# Mutating a nanobody against a GIY-YIG domain-containing protein

A surface that mixes charged and aliphatic side chains poses a chemical problem: a binder must shield hydrocarbon from water without leaving buried charges unpaired. The target here, a GIY-YIG domain-containing protein from Eubacteriales, presents such a surface. The binder is a 126-residue nanobody with three variable loops, CDR1 to CDR3.

Target sequence: MDRARKKELLQQFKEMKPEMGVYMFKSINTNTVYLGCDKNIKATINGDRFKLNSKNHRCKKLQKDWNENKEENFEIKMVEVLPYDKDESKVDYSEDLKILLEICKDRFIEENVEEI

Starting nanobody: EVQLVESGGGLVQPGGSLRLSCAASGFTSSGSSLIHWVRRAPGKGEELVARILRGSGNTYYADSVKGRFTISADISKNTAYLQMNSLRVEDTAVYYCARHSLPGSYGYGGGLVLHWGQGTLVTVSS

Structure prediction before any mutation:
């Protein structure tokens, strides 16, 4: 396999393994945080922003805050990234993601930030 | 460097009590708030005994120990405890504490990394 083909396959591999982990929408004005986990954080954040802008997000407290304080009053980012295992036979990260989410939630409690 | 050191094991008669301690050092603070006690009896696999989320205080207990064991944590001492009451012969095991590290450095062993102490032996025998 030549170098050009190998580089192309590596790029496809990277695109097939989106970053997974824990993300947040943290409101500066209310000192609250909405947390979630997913196998594709970037796509999930974009989907949540779309729902919030369309007034169709399932978290009513987050939706109200978004409407009143606008997006610029939120810190929206990855909180922790869960790396993929080198052993590619591991394909189910559901429990790892749930554990990581609980750790992140507990971190905000220790920092006196209210989870919604 | 992350270290977990268990202590408090020993020989006790059935019905007795022991208090295990798990002192942690080298953990970067708040992210590693989930602490487990796991035991391994002779010839048997690992059994999750109890766990605690240090910040919230939320706990879980295996059915085999519920009502007899209590997990707690002292954040200021970075130490977790397992109070074991009404001990039975079946509780004889090496007890380990375990704690997740956050992904502060990505290695090629993905997923959450679970750090273990070296264990402390509990023997319940008359």
């Amino acid at each position: 396999m030549d170098r050009a083909r190998k580089k192309e396959l590596l790029q496809q591999f990277k695109e097939m393994k989106p970053e997974m982990g824990v993300y947040m929408f943290k409101s500066i004005n209310t000192n609250t945080v909405y947390l979630g986990c997913d196998k594709n954080i970037k796509a999930t954040i974009n989907g949540d922003r779309f729902k919030l802008n369309s007034k169709n997000h399932r978290c009513k407290k987050l939706q109200k805050d978004w409407n009143e304080n606008k997006e610029e009053n939120f810190e929206i980012k990855m909180v922790e990234v869960l790396p993929y295992d080198k052993d590619e036979s591991k394909v189910d990260y559901s429990e790892d993601l749930k554990i990581l989410l609980e750790i992140c939630k507990d971190r905000f409690i220790e920092e006196n930030v209210e989870e919604i | 460097e992350v270290q977990l050191v268990e202590s408090g094991g020993g020989l006790v008669q059935p019905g007795g009590s022991l208090r295990l301690s798990c002192a942690a050092s080298g953990f970067t603070s708040s992210g590693s708030s989930l602490i487990h006690w796991v035991r391994r009896a002779p010839g048997k696999g690992e059994e999750l005994v109890a766990r605690i989320l240090r910040g919230s205080g939320n706990t879980y207990y295996a059915d085999s120990v519920k009502g007899r064991f209590t997990i707690s944590a002292d954040i200021s001492k970075n130490t977790a405890y397992l109070q074991m009451n009404s001990l039975r012969v079946e509780d004889t095991a090496v007890y380990y504490c375990a704690r997740h590290s956050l992904p502060g450095s990505y290695g090629y062993g993905g997923g959450l990394v679970l750090h273990w102490g070296q264990g402390t032996l509990v023997t319940v025998s008359s």

All structures and outcomes here are computed predictions, unverified by measurement. Numbering is sequential along each chain and follows no antibody scheme. Every mutation is in the binder, and each mutant is compared with the reference, the best design up to that point.

## L34K + L102E

Leu34 in CDR1 and Leu102 in CDR3 take opposite charges. The starting reference has no reliable placement on the target, so its contacts are unknown. The prediction is a regression from the reference. The mutant is also unplaced, leaving the loss of hydrophobic surface only a possible cause.

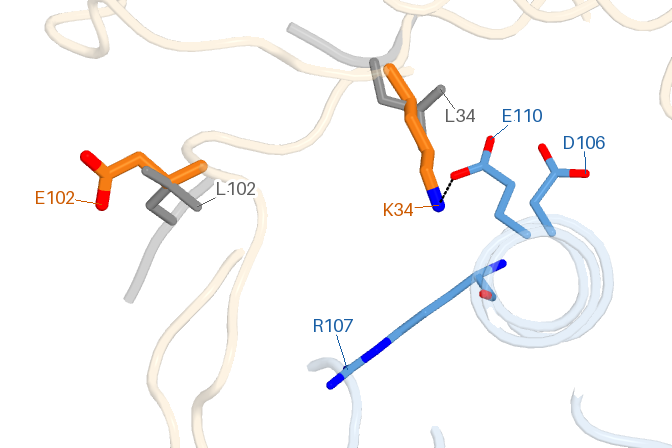
Overlay of L34K + L102E, with old side chains gray, new ones orange, and target Asp106, Arg107 and Glu110 blue. Dashes in these pictures mark polar contacts in a single prediction; the text counts only contacts that most of the models share.

## S33Y + Y106L + L112I

Ser33 in CDR1 gains a ring, while in CDR3 Tyr106 loses one and Leu112 changes its branching. The modelled hold on the target loosens. No dependable contacts exist, before or after, to explain why.

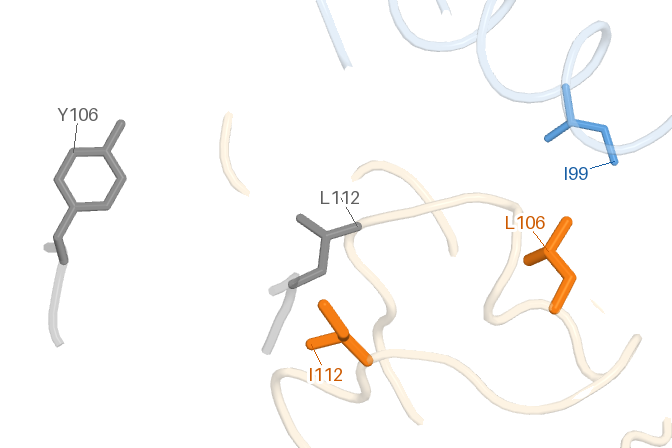
Overlay of Y106L + L112I with target Ile99.

## Y108F + L112F

Tyr108 and Leu112, CDR3 residues without known partners, both become phenylalanine. The result for computed binding is a loss relative to the reference. The complex remains ill defined, so the cause is open.

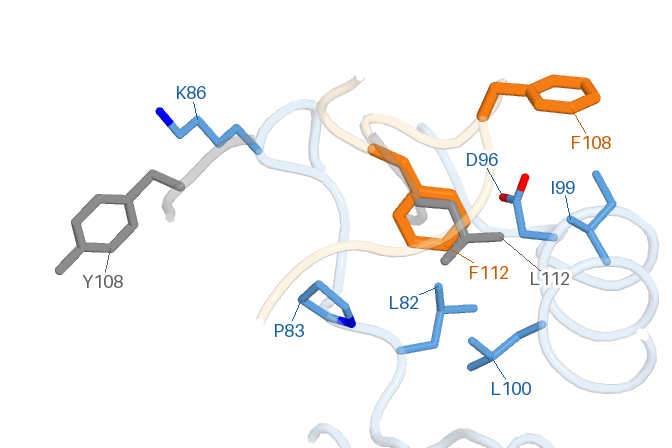
Y108F + L112F with target Leu82, Lys86, Asp96 and Ile99.

## L102E + Y106E

Glutamate replaces Leu102 and Tyr106 in the still unplaced CDR3. Predicted binding is worse than that of the reference. Repulsion from the target's acidic residues is conceivable, but no trustworthy contacts support it.

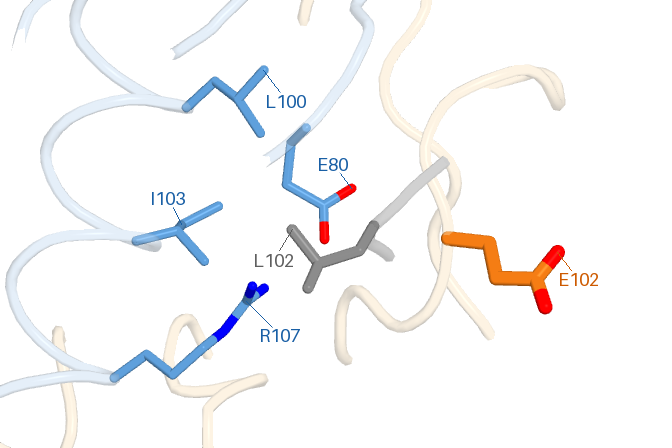
L102E with target Glu80, Leu100, Ile103 and Arg107.

## S32M + S56Y

Ser32 in CDR1 and Ser56 in CDR2, neither with an assigned contact, become bulkier. The mutant is expected to bind more weakly than the reference. Its orientation is too uncertain to suggest a reason.

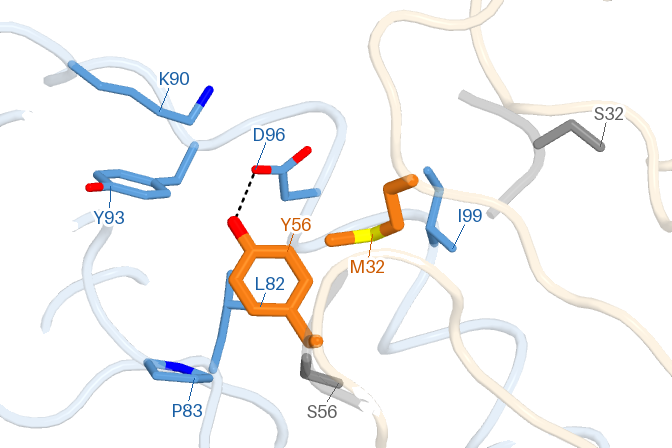
Overlay of S32M + S56Y with target Leu82, Pro83, Tyr93 and Asp96.

## G55D + L112F

Gly55 in CDR2 acquires a carboxylate and Leu112 an aromatic ring, again with no known contacts to lose. Binding drops, according to the model. The structure offers no explanation, and the starting design remains the reference.

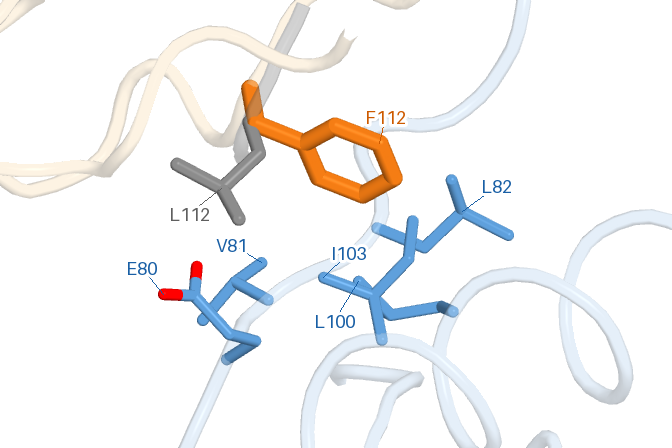
Overlay of L112F with target Leu82, Leu100 and Ile103.

## L53F + P103G

Leu53 in CDR2 becomes aromatic and Pro103 in CDR3 becomes flexible glycine; neither has an established partner. The prediction is a large improvement, and this mutant becomes the reference.

The binder now has a credible placement. Its Phe53 rests against Glu102 and Asp106 on a target helix, while its Gly103 grazes target Pro83 in a nearby loop. The ring may cover the methylene groups of the acidic side chains, and glycine may let CDR3 adopt a shape that proline forbids. The two contributions cannot be separated.

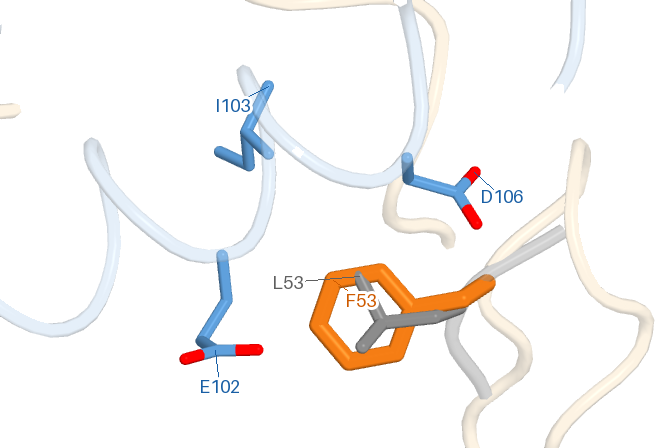
L53F with target Glu102, Ile103 and Asp106.

## F53V + G110H

Valine replaces Phe53, which lies against target Glu102 and Asp106. Histidine replaces Gly110 in CDR3, whose backbone hydrogen-bonds to target Asp85. The predicted hold loosens sharply, and the placement becomes uncertain. Valine may be too short to reach the helix, or histidine may crowd the target loop.

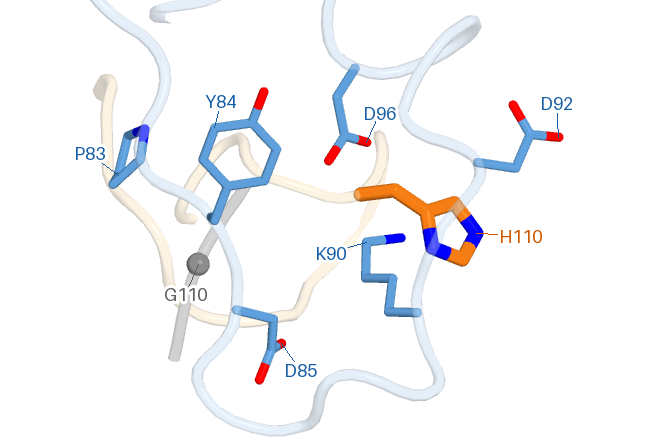
Overlay of G110H with target Pro83, Tyr84 and Asp85.

## S33G + L112G

Two side chains are removed. Ser33 hydrogen-bonds to target Asp106, while Leu112 contacts target Asp96 and Ile99 and bonds to that aspartate through its backbone. Computed binding shows a large loss, with no well-defined complex. Glycine offers neither a hydroxyl nor a hydrophobic surface, and either deficit could be responsible.

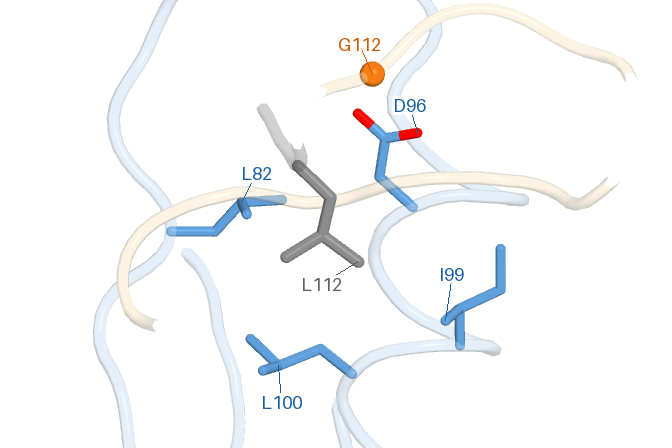
Overlay of L112G with target Leu82, Asp96, Ile99 and Leu100.

## G104S + Y106E

In CDR3, Gly104, which brushes target Pro83, becomes serine, and Tyr106, which has no persistent partner, becomes glutamate. Predicted binding is better than that of the reference, and both mutations are carried forward.

Ser104 lightly touches target Pro83 and Tyr84. The binder's Glu106 just reaches target Lys86, against which its Tyr108 now settles. Serine may restrain the loop, and glutamate may be drawn to the lysine. Y106E also appears in the unfavorable L102E + Y106E mutant, so the accompanying mutation or the background probably matters.

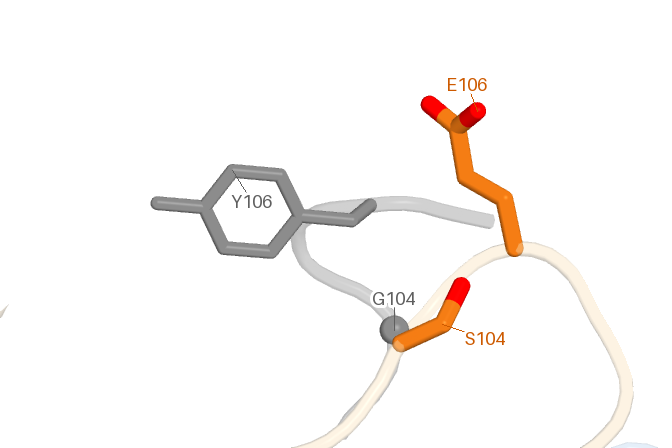
G104S + Y106E, with no target residue near enough to draw.

## S104W + L112H

Ser104, at the edge of target Pro83 and Tyr84, becomes tryptophan. Leu112, nestled against target Leu82, Asp96 and Ile99, becomes histidine. The mutant is expected to bind far more weakly than the reference, and it cannot be placed reliably. A polar imidazole may suit that largely aliphatic patch poorly, or tryptophan may not fit.

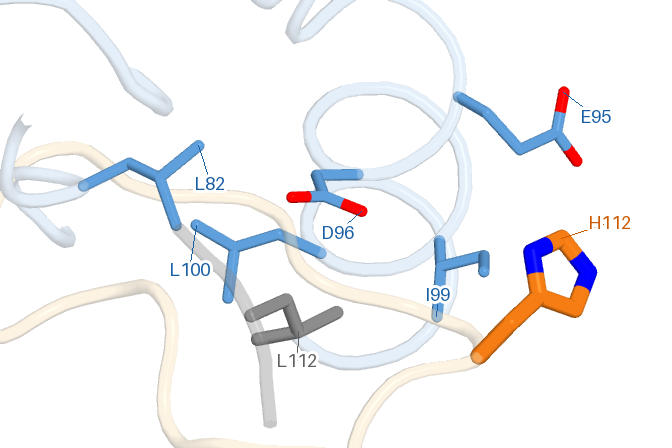
Overlay of L112H with target Leu82, Asp96, Ile99 and Leu100.

## S29D + S105L + G110Y

Ser29 in CDR1, hydrogen-bonded to target Arg107, becomes aspartate. In CDR3, bulky residues replace Ser105, which skims target Pro83 and Tyr84, and Gly110, the backbone partner of target Asp85. Modelled binding falls steeply, and no new contacts can be assigned. As with G110H, crowding at position 110 is plausible but not isolated.

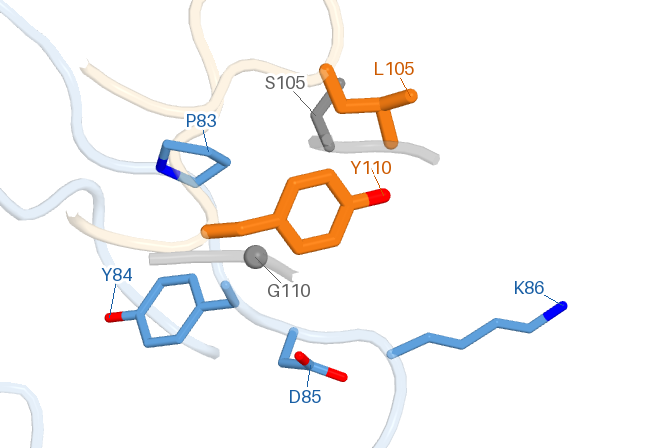
Overlay of S105L + G110Y with target Pro83, Tyr84, Asp85 and Lys86.

## L34P + G111A

Proline replaces Leu34, which leans on target Ile103. Alanine replaces Gly111 in CDR3, which shares a main-chain hydrogen bond with target Pro83. The prediction is a large regression, without a settled orientation. Proline may distort CDR1, and even a methyl group may obstruct the close approach of two backbones.

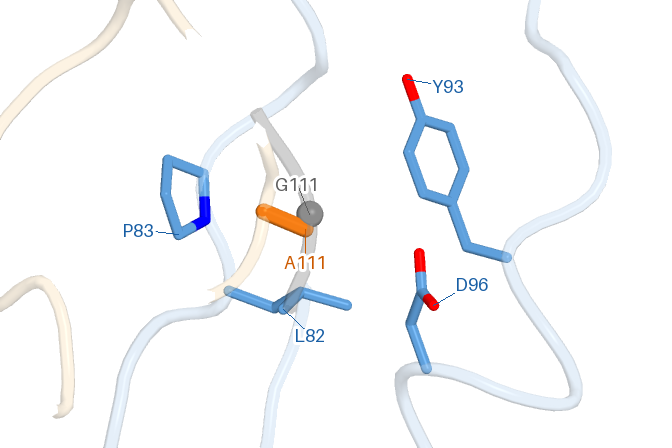
G111A with target Leu82, Pro83, Tyr93 and Asp96.

## R54A + Y108V

Two large side chains shrink. Arg54 in CDR2 forms a salt bridge with target Glu110 and a backbone hydrogen bond to target Asp106, while Tyr108 lies along target Lys86 and Asp87. The computed hold loosens greatly.

The binder shifts, and neither Ala54 nor Val108 keeps a lasting contact. Its Ser33 also parts from target Asp106, and its framework Ile75 from target Glu110. The original side chains may brace opposite ends of the interface.

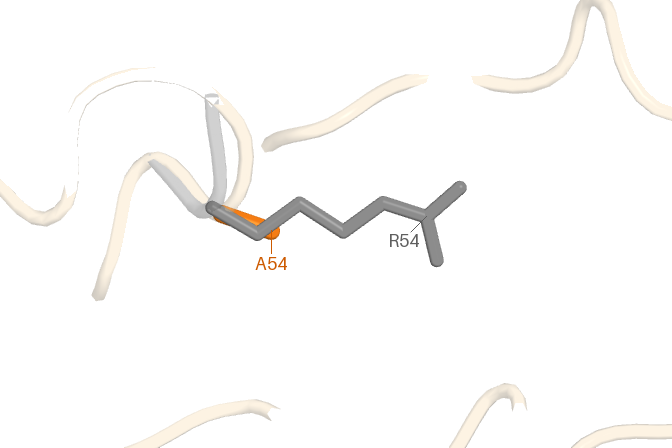
Overlay of R54A, with no target residue near enough to draw.

## L34V + G111D

Leu34, on target Ile103, is shortened, and Gly111, bonded to the backbone of target Pro83, becomes aspartate. The result is a large loss in predicted binding, with no dependable placement. Aspartate could cause the crowding proposed for alanine, although both Gly111 mutants also alter Leu34.

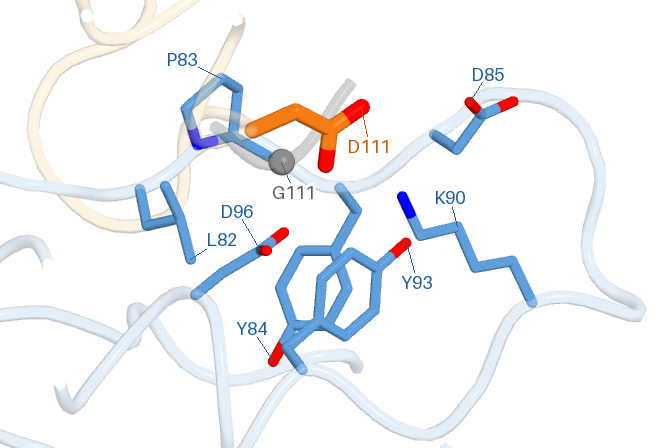
Overlay of G111D with target Pro83, Asp85, Tyr93 and Asp96.

## G55S + L102K + G110F

Gly55 and Gly110, whose backbones bond to target Asp106 and Asp85 respectively, gain side chains. Lysine replaces Leu102, which sits among target Leu82, Pro83 and Leu100. Modelled binding is far worse than that of the reference, and the complex is poorly defined. A charge in that nonpolar patch is probably costly, though either glycine substitution could contribute.

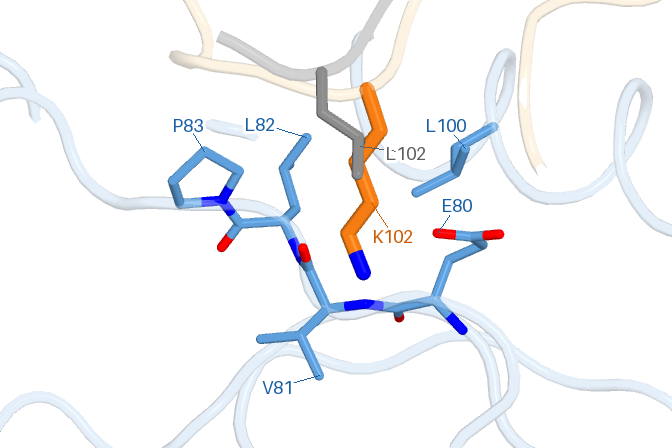
Overlay of L102K with target Leu82, Pro83 and Leu100.

## L34M + F53N + G55H

All three positions face the target helix: Leu34 meets its Ile103, Phe53 its Glu102 and Asp106, and the Gly55 backbone its Asp106. The mutant is expected to bind much more weakly than the reference, and its contacts are uncertain. Loss of the ring, as in F53V, may matter, as may added bulk at position 55.

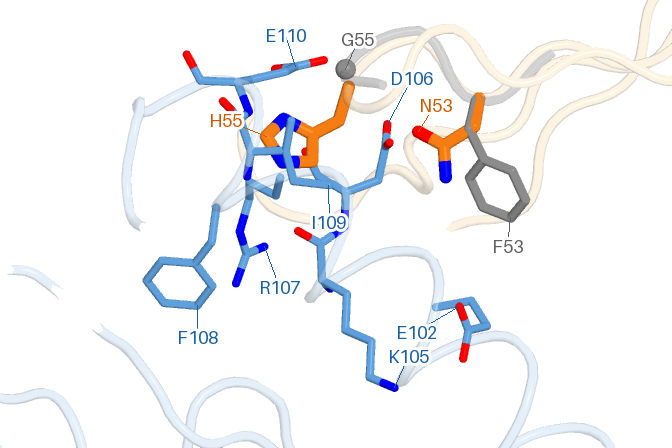
Overlay of F53N + G55H with target Glu102, Asp106, Ile109 and Glu110.

## S30N + G109P + V113L

Ser30 in CDR1, which contacts target Glu80, becomes asparagine. In CDR3, Gly109, which grazes target Asp85, becomes proline, and Val113, with no regular partner, becomes leucine. Binding rises, according to the model, and all three mutations are kept.

Asn30 now brushes target Arg107, Pro109 keeps the marginal contact with target Asp85, and Leu113 remains unengaged. These contacts do not explain the gain, though proline may stiffen CDR3 in a useful shape.

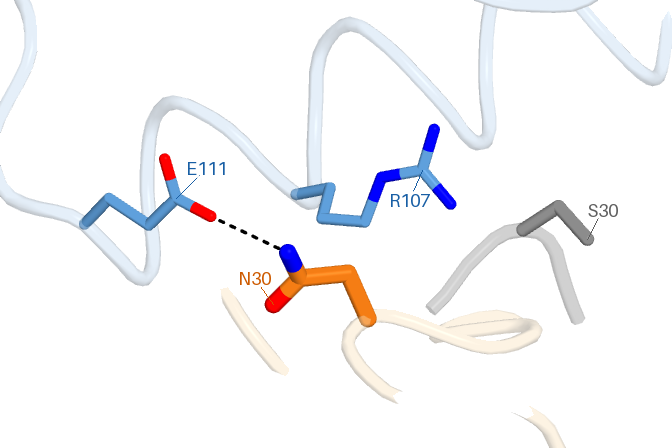
Overlay of S30N with target Arg107 and Glu111.

## The resulting design and the target's preferences

The best design overall carries S30N + L53F + P103G + G104S + Y106E + G109P + V113L. It is predicted to bind far better than the start, with moderate confidence in the interface.

Final nanobody: EVQLVESGGGLVQPGGSLRLSCAASGFTSNGSSLIHWVRRAPGKGEELVARIFRGSGNTYYADSVKGRFTISADISKNTAYLQMNSLRVEDTAVYYCARHSLGSSEGYPGGLLLHWGQGTLVTVSS

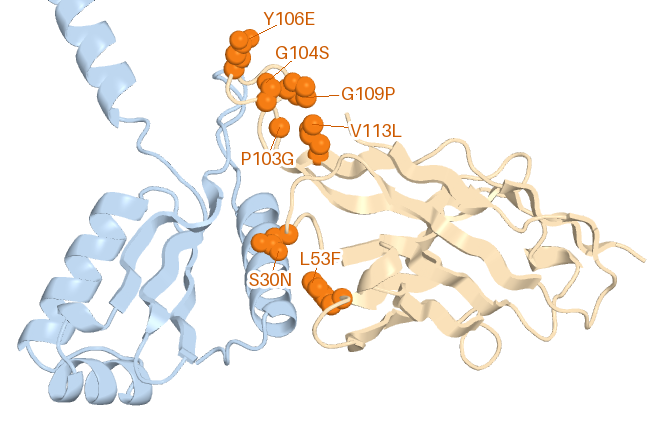
The whole final complex, with the target pale blue, the binder pale orange and side chains that differ from the start as orange spheres.

The predictions favor aliphatic side chains over the target's nonpolar patch. The binder's Leu34 covers target Ile103, its Leu102 covers target Leu82, Pro83 and Leu100, and its Leu112 covers target Leu82 and Ile99. The binder's His100, never mutated, adds packing against target Ile99 and Ile103.

Along the helix, the favored arrangement surrounds target Asp106 with hydrogen bonds from the binder's Ser33 and Ser56 hydroxyls and the backbone of its residues 54 to 56. An aromatic ring at binder position 53 and an arginine at 54, paired with target Glu110, complete this region. At the target loop, main-chain bonding dominates: the binder's Gly107, Gly110 and Gly111 meet target Lys86, Asp85 and Pro83, respectively.

The predictions disfavor side chains at binder positions 55, 110 and 111, polar replacements for its interface leucines, and shortening its Phe53, Arg54, Tyr108 or Leu112. Once the binder is seated, the computed gains come from peripheral positions. Because every mutant combines mutations, each single-position preference remains an inference.